The target is ribonuclease P protein component 4, from Archaea.

Target sequence: MNTATRNIALHRIQKLFQLAESVANENRELSEDYAEVARRISMAARIRIPRENRRWICRGCKRLILPGANCRVRIQKRREPHLVITCNYCGRHMRYPIKPKGIKKI

Starting minibinder sequence: MEKERIEKIKEKALEFIKKFAPSSKAREFLEDILDEFVERLRKNPSEKEAERLIEVFISKAFEFAFKKGLYEKELDIIEKLEKALMEILKQ

Predicted complex (target, then binder):
């Protein structure tokens, strides 16, 4: 697979996660469908889903997780500040560092 | 959405599938996906919901293309199909 084809696949994956996010509160099932199609494209094209999108897929049960609906989000400040996302379905804790220069607000 | 526009969408999609499907078996698979998409359009979605249905259909066509190892030419055809379907939706 060449660079142009990989870029098309990556752009499609990113688009699908944007769509999933945009309908997440309005139509949960459609949001999960978008995320599932994005995962299938990632596997078919052998492209790793971008880090910012992976945060919204539970590493344990693989479901799309949405703050306030099926996951909890907190900031833990001990030693190094980091974001903790807890899946309400399977209880998996997912920890992401918070860097001063690259801090992303949710 | 009016029945005439849904049929235009179906006809356009069939035309494009013939252009990028590499075999009759691939064409049958893609036509099954198209049939499911058309049935959802027949349930009278809003224009915004119909846009999302088009995006899902096109994304499934891309998934198929990547799975079969199709090249830039076929991927470009799928991108043009997306544009064509969105134009018909917004007529």
């Amino acid at each position: 697979m060449n660079t142009a084809t990989r870029n098309i696949a990556l752009h499609r994956i990113q688009k699908l996660f944007q769509l999933a996010e945009s309908v997440a509160n309005e139509n949960r099932e459609l949001s999960e469908d978008y995320a599932e199609v994005a995962r299938r494209i990632s596997m078919a094209a052998r492209i790793r889903i971008p880090r910012e999108n992976r945060r919204w897929i539970c590493r344990g049960c693989k479901r799309l997780i949405l703050p306030g609906a099926n996951c909890r989000v907190r900031i833990q400040k001990r030693r190094e500040p980091h974001l903790v996302i807890t899946c309400n379905y399977c209880g998996r804790h997912m920890r992401y560092p918070i860097k001063p220069k690259g801090i992303k607000k949710i | 959405m009016e029945k005439e526009r849904i049929e235009k969408i179906k006809e356009k999609a069939l035309e494009f599938i013939k252009k990028f499907a590499p075999s009759s078996k691939a064409r049958e698979f893609l036509e099954d996906i198209l049939d499911e998409f058309v049935e959802r359009l027949r349930k009278n979605p809003s224009e915004k919901e119909a846009e999302r249905l088009i995006e899902v259909f096109i994304s499934k066509a891309f998934e198929f293309a990547f799975k079969k190892g199709l090249y830039e030419k076929e991927l470009d055809i799928i991108e043009k199909l997306e544009k064509a379907l969105m134009e018909i939706l917004k007529q």

All structures and changes in binding described here are computed predictions, not laboratory measurements.

## Mutant 1: Glu63

What happens on swapping glutamate 63 to alanine in the binder's third helix?

Prediction: The swap is expected to reduce affinity sharply, so the starting design remains the running best. Glu63 rests against target Arg40, whereas the mutant cannot be placed reliably on the target. Alanine probably lacks the reach and negative charge that suit an arginine neighbour.

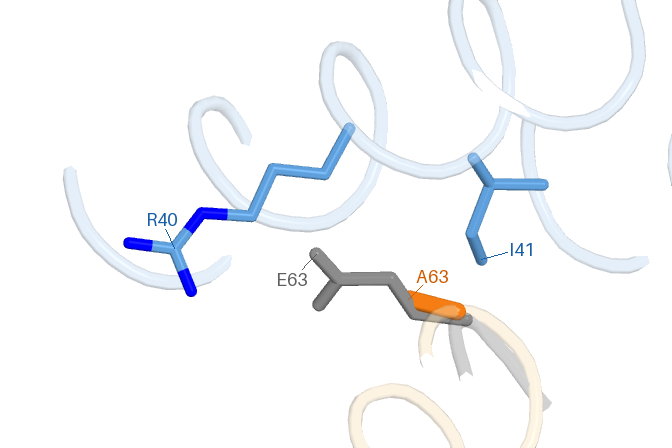
Glutamate 63 to alanine, with the old side chain in gray, the new one in orange, and target Arg40 and Ile41 in blue. Each close-up shows one of several predicted models, with close polar atoms joined by dashes; the text follows the consensus of the predictions, so the two can differ.

## Mutant 2: Leu75

How does swapping leucine 75 to lysine, in the binder's fourth helix, turn out?

Prediction: The mutant scores below the running best. Leucine touches target Thr5 and Ile8, while lysine keeps only Ile8 and may suit that nonpolar side chain less well. Elsewhere, binder Arg40 gains a salt bridge to target Asp33, but binder Glu55 loses its bridge to target Arg12 and its contact with target Leu19.

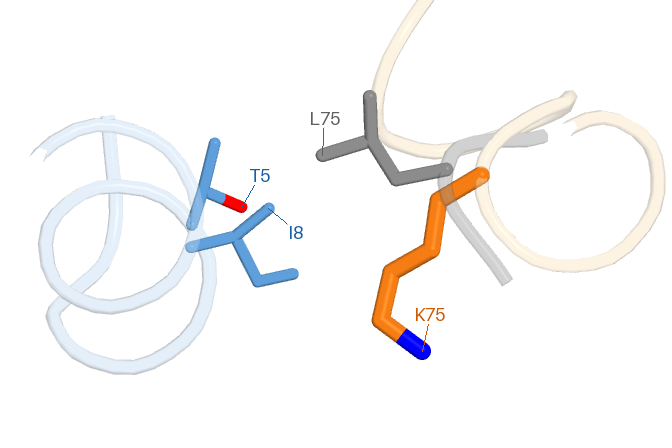
Leucine 75 to lysine, beside target Thr5 and Ile8.

## Mutant 3: Glu63

What follows from changing binder glutamate 63 to aspartate?

Prediction: This mutant scores far below the running best. Where glutamate lies against target Arg40, aspartate yields no dependable bound arrangement. It keeps the negative charge but is one carbon shorter, which suggests that reach matters here.

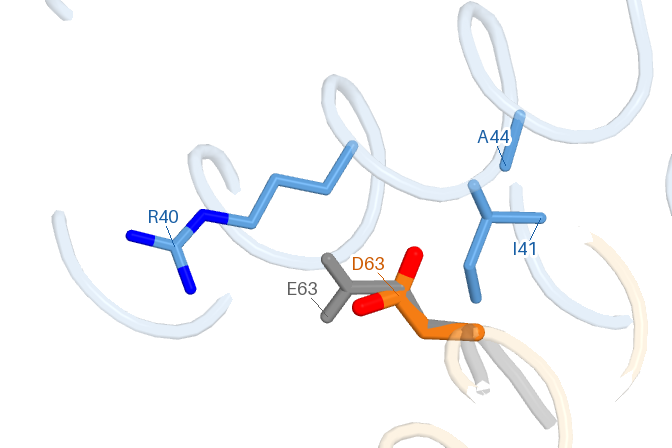
Glutamate 63 to aspartate, with target Arg40, Ile41 and Ala44.

## Mutant 4: Lys60

What is the effect of swapping lysine 60 to leucine in the binder's third helix?

Prediction: A large reduction in affinity is expected. Lysine only grazes target Val37 and leucine settles against it, so the contacts do not explain the loss.

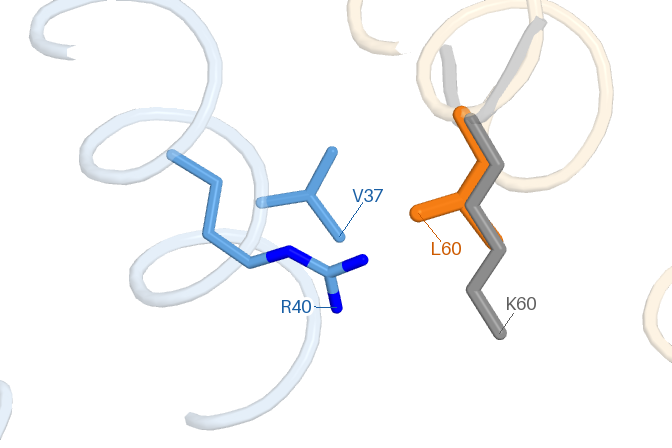
Lysine 60 to leucine, near target Val37 and Arg40.

## Mutant 5: Phe66

How does the binder fare with phenylalanine 66 to serine, also in its third helix?

Prediction: It scores far below the running best. The ring nestles among target Thr5, Ile8, Ala9, Ile41, Ala44 and Ala45, and with serine the binder's placement becomes uncertain. A small polar side chain presumably leaves this mostly hydrophobic pocket unfilled.

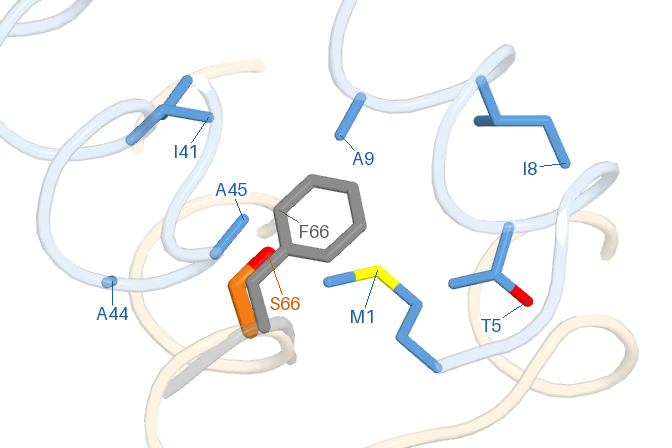
Phenylalanine 66 to serine, among target Thr5, Ile8, Ala9, Ile41, Ala44 and Ala45.

## Mutant 6: Glu55

What does swapping glutamate 55 to asparagine do in the binder's third helix?

Prediction: It is expected to reduce affinity. Glutamate forms a salt bridge with target Arg12 and touches target Lys15 and Leu19. Asparagine keeps Leu19 and adds target Tyr34 but loses both basic partners, probably because it is shorter and uncharged.

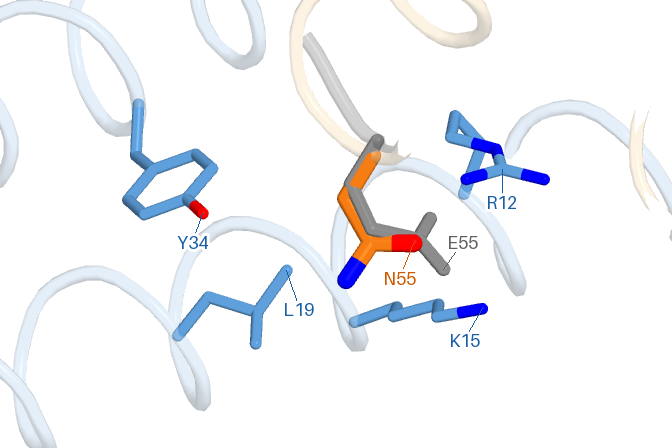
Glutamate 55 to asparagine, with target Arg12, Lys15, Leu19 and Tyr34.

## Mutant 7: Phe66

What comes of changing binder phenylalanine 66 to asparagine?

Prediction: Affinity is expected to be greatly reduced. The ring that sits between target Ile8 and Ile41 is gone, and no trustworthy complex emerges. As with serine, the likely cause is a loss of nonpolar bulk.

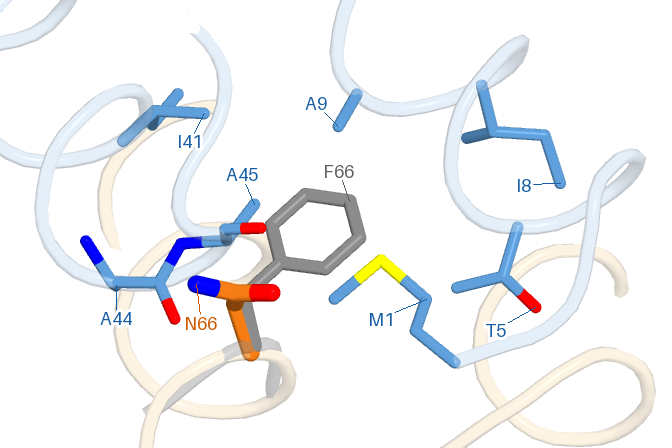
Phenylalanine 66 to asparagine, laid onto the earlier design's pose, with target Thr5, Ile8, Ala9, Ile41, Ala44 and Ala45.

## Mutant 8: Ser59

Where does swapping serine 59 to phenylalanine, in the third helix, leave the binder?

Prediction: It scores far below the running best. Serine fits against target Leu16, but the mutant has no well-defined position on the target. Although an aromatic ring suits leucine chemically, there may be too little room for one here.

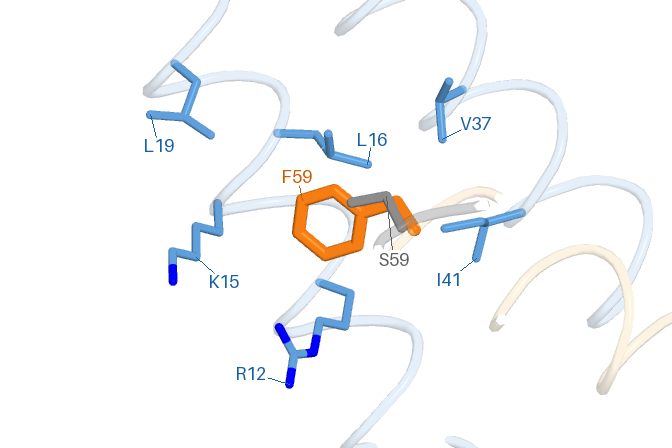
Serine 59 to phenylalanine, with target Leu16, Leu19, Val37 and Ile41.

## Mutant 9: Glu55

What if the swap is binder glutamate 55 to lysine?

Prediction: This is expected to reduce affinity severely. The acid that pairs with target Arg12 is removed, and the bound arrangement becomes unreliable. A positive charge probably repels target Arg12 and Lys15, which would explain why lysine costs more than neutral asparagine.

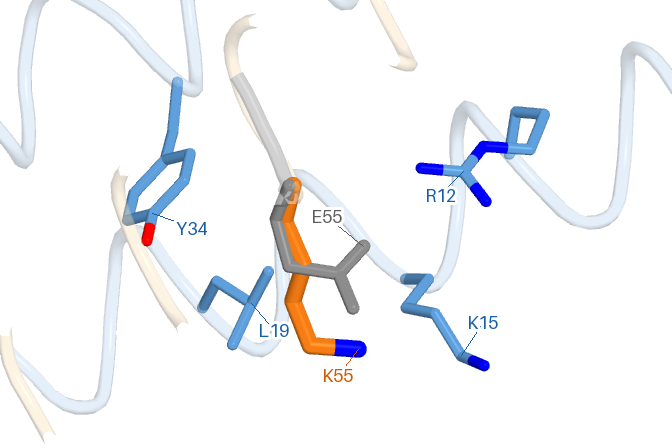
Glutamate 55 to lysine, beside target Arg12, Lys15, Leu19 and Tyr34.

## Mutant 10: Glu79

How does the binder respond to glutamate 79 to arginine in its fourth helix?

Prediction: It scores about level with the running best, and the swap is not kept. Glutamate only brushes target Ile8, while arginine lies more fully against it. Neither that contact nor the reversed charge seems to matter much.

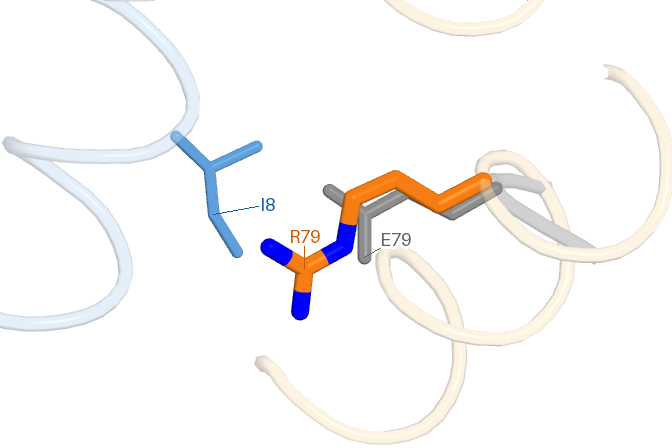
Glutamate 79 to arginine, next to target Ile8.

## Mutant 11: Glu72

What results from swapping glutamate 72 to arginine, also in the binder's fourth helix?

Prediction: Affinity is expected to stay about the same, and the running best stands. Glutamate skims target Asn2, Ala4 and Thr5, whereas arginine finds no lasting partner. Those faint contacts apparently contribute little.

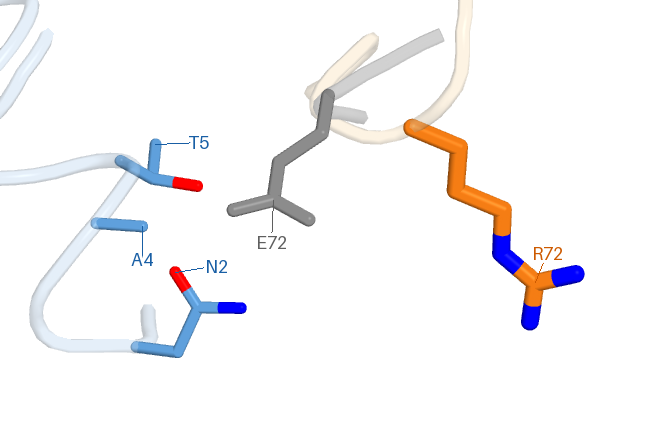
Glutamate 72 to arginine, near target Asn2, Ala4 and Thr5.

## Mutant 12: Glu79

What does changing binder glutamate 79 to methionine do?

Prediction: The mutant scores about even with the running best and is set aside. Methionine turns a glancing touch on target Ile8 into closer packing. The hydrophobic pairing is reasonable, but this position seems to carry little of the interface.

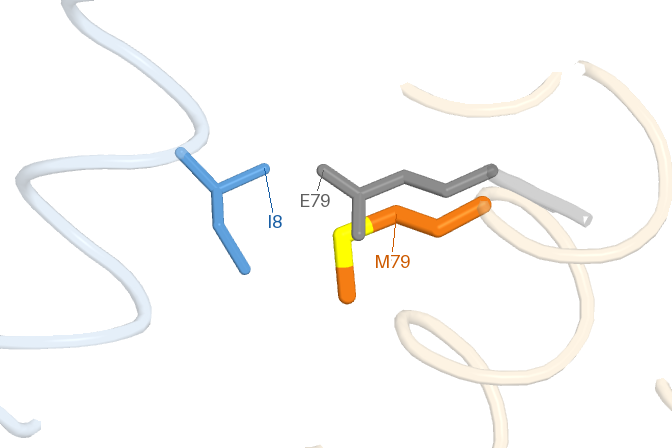
Glutamate 79 to methionine, beside target Ile8.

## Mutant 13: Lys60

How does binder lysine 60 to methionine compare with the running best?

Prediction: It scores below it. Like leucine, methionine presses against target Val37, which lysine scarcely reaches, so packing again fails to explain the result. Lysine's charge or flexibility may be useful, and flexibility could be why methionine costs less than branched leucine.

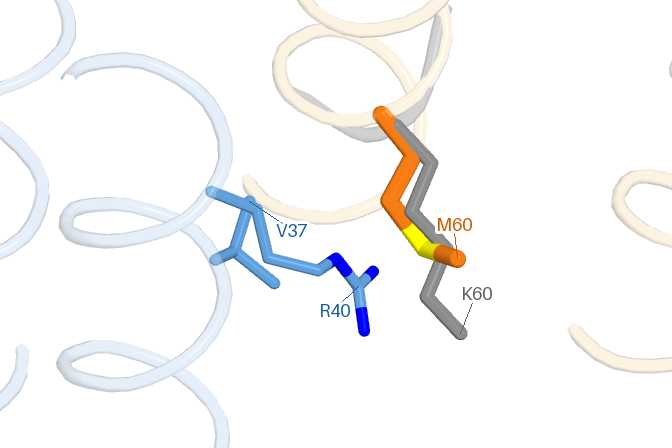
Lysine 60 to methionine, with target Val37 and Arg40.

## Mutant 14: Glu72

What is the outcome of swapping binder glutamate 72 to lysine?

Prediction: Little change in affinity is expected, so glutamate stays. Lysine leans on target Ala4, in place of light contacts with target Asn2, Ala4 and Thr5. Together with the arginine mutant, this suggests that either charge is tolerated.

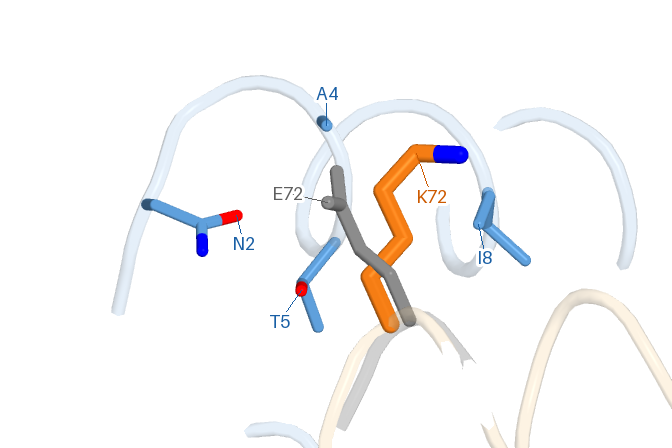
Glutamate 72 to lysine, with target Asn2, Ala4, Thr5 and Ile8.

## Mutant 15: Leu89

What happens with leucine 89 to alanine, near the end of the binder's fourth helix?

Prediction: The swap is expected to enhance affinity, and this mutant becomes the running best. Neither side chain consistently touches the target, so direct contacts offer no explanation. Elsewhere, binder Arg40 gains a salt bridge to target Asp33 and binder Ser59 meets target Val37, while binder Phe62 and Leu75 lose target Ile8 and Thr5, respectively. The smaller residue may let the binder's helices settle differently.

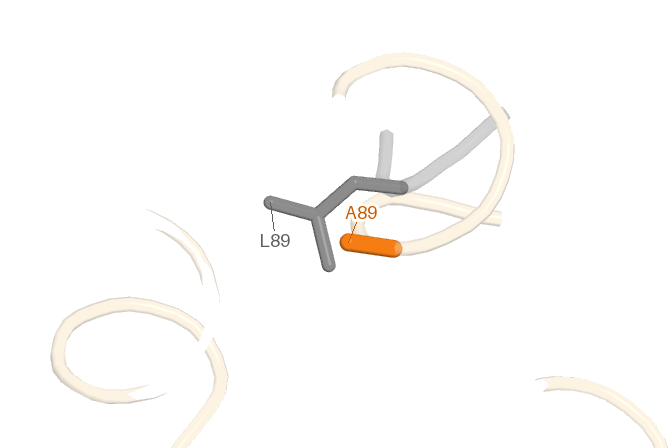
Leucine 89 to alanine, with no target residue close enough to be drawn.

## Mutant 16: Arg52

With Ala89 in place, what does swapping arginine 52 to phenylalanine do in the binder's third helix?

Prediction: The mutant scores below the running best. Arginine forms a salt bridge with target Glu26, touches target Val23 and Leu30, and makes a backbone hydrogen bond to target Tyr34. Phenylalanine loses the bridge, keeps the rest and adds packing against target Leu19 and Tyr34. Other contacts shift both ways: binder Leu75 regains target Thr5, for example, while binder Phe66 loses target Ile8. A bulky, wholly nonpolar ring may seat the helix less well.

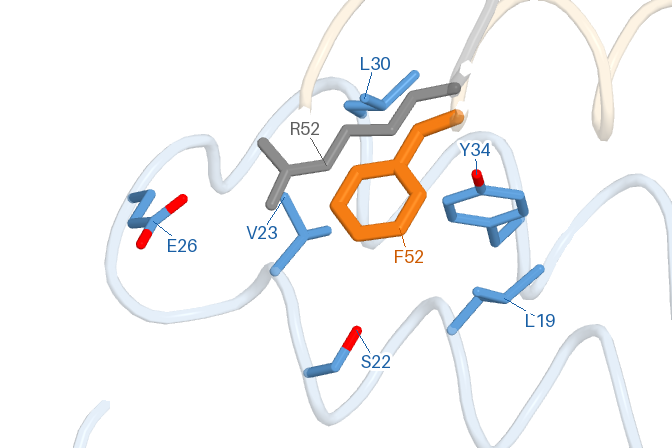
Arginine 52 to phenylalanine, among target Leu19, Val23, Glu26, Leu30 and Tyr34.

## Mutant 17: Glu63

How does changing binder glutamate 63 to histidine play out?

Prediction: A steep reduction in affinity is expected. In the running best, Glu63 both packs against target Arg40 and forms a salt bridge with it. Histidine touches target Arg40 and Ile41 without a bridge, and binder Ser59 loses target Val37. Taken with alanine and aspartate, this suggests a need for both glutamate's charge and its length.

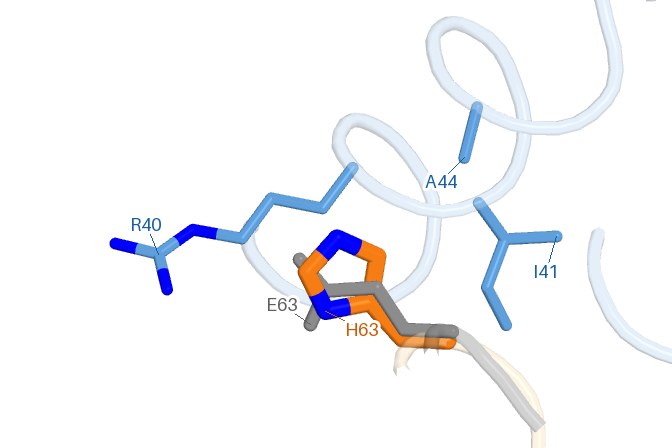
Glutamate 63 to histidine, beside target Arg40, Ile41 and Ala44.

## Mutant 18: Arg52

What follows from swapping binder arginine 52 to histidine?

Prediction: The mutant scores on a par with the running best, which keeps its arginine. Histidine gives up the salt bridge to target Glu26 but retains target Val23, Leu30 and the backbone hydrogen bond to Tyr34. It also adds packing and another hydrogen bond to that tyrosine. This polar contact, which phenylalanine lacks, may make up for the bridge.

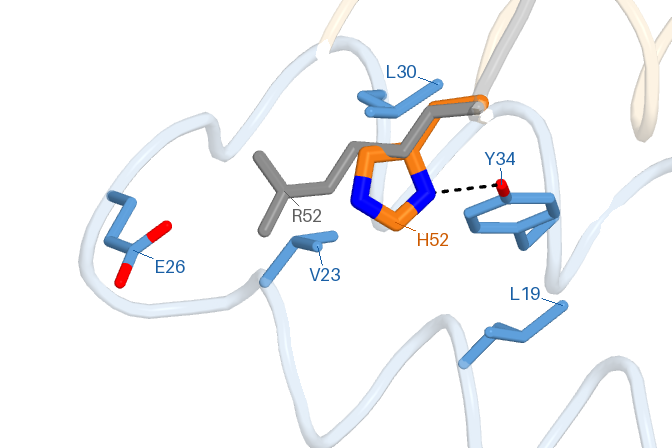
Arginine 52 to histidine, with target Val23, Glu26, Leu30 and Tyr34.

## Mutant 19: Val56

What is the effect of swapping valine 56 to leucine in the binder's third helix?

Prediction: This mutant scores above the running best and replaces it. Valine touches target Tyr34, and leucine reaches target Asp33 as well. Binder Lys67 also gains contact with target Ala44, while binder Ser59 loses target Val37. The longer nonpolar side chain probably fills the space beside the tyrosine more completely.

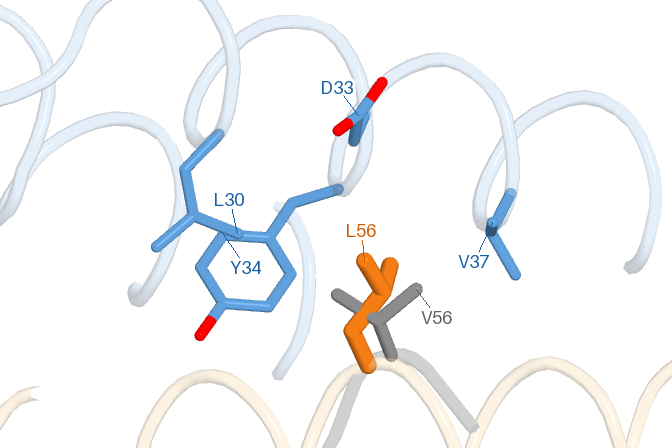
Valine 56 to leucine, near target Leu30, Asp33, Tyr34 and Val37.

## What the predictions favor

The best design overall carries two swaps, leucine 89 to alanine and valine 56 to leucine. It is expected to bind more tightly than the starting design, and its interface is modelled with confidence.

Final sequence: MEKERIEKIKEKALEFIKKFAPSSKAREFLEDILDEFVERLRKNPSEKEAERLIELFISKAFEFAFKKGLYEKELDIIEKLEKALMEIAKQ

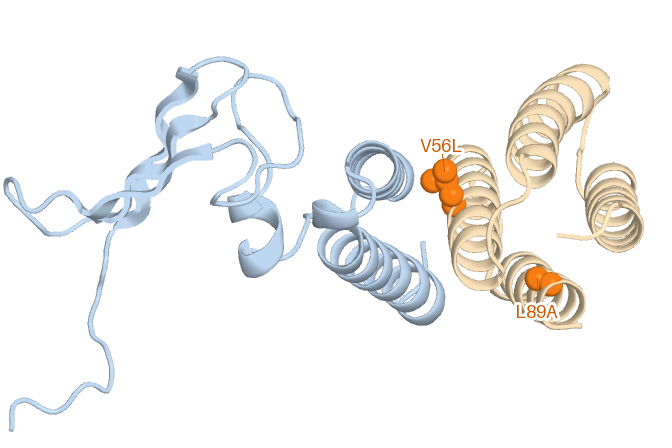
The whole final complex, with the target in pale blue, the binder in pale orange and the side chains that differ from the start as orange spheres.

The predictions favor an interface carried mainly by the binder's third helix. Position 66 calls for a large hydrophobic side chain such as phenylalanine, filling the pocket around target Ile8 and Ile41. Glutamate is favored at 63, facing target Arg40, and at 55, facing target Arg12 and Lys15. Binder Glu82 also bridges to that basic pair, though no mutant tests it.

Near target Tyr34, leucine is preferred to valine at binder position 56, and position 52 does best with a residue that can both pack and make a polar contact, such as arginine or histidine. Small serine suits 59, lysine suits 60, and leucine is preferred to lysine at 75. Alanine at 89 appears to help indirectly, while 72 and 79 tolerate the swaps tried.

The predictions argue against small polar residues at 66, removing the acid at 55 or 63, shortening it at 63, placing phenylalanine at 52 or 59, and making 60 hydrophobic.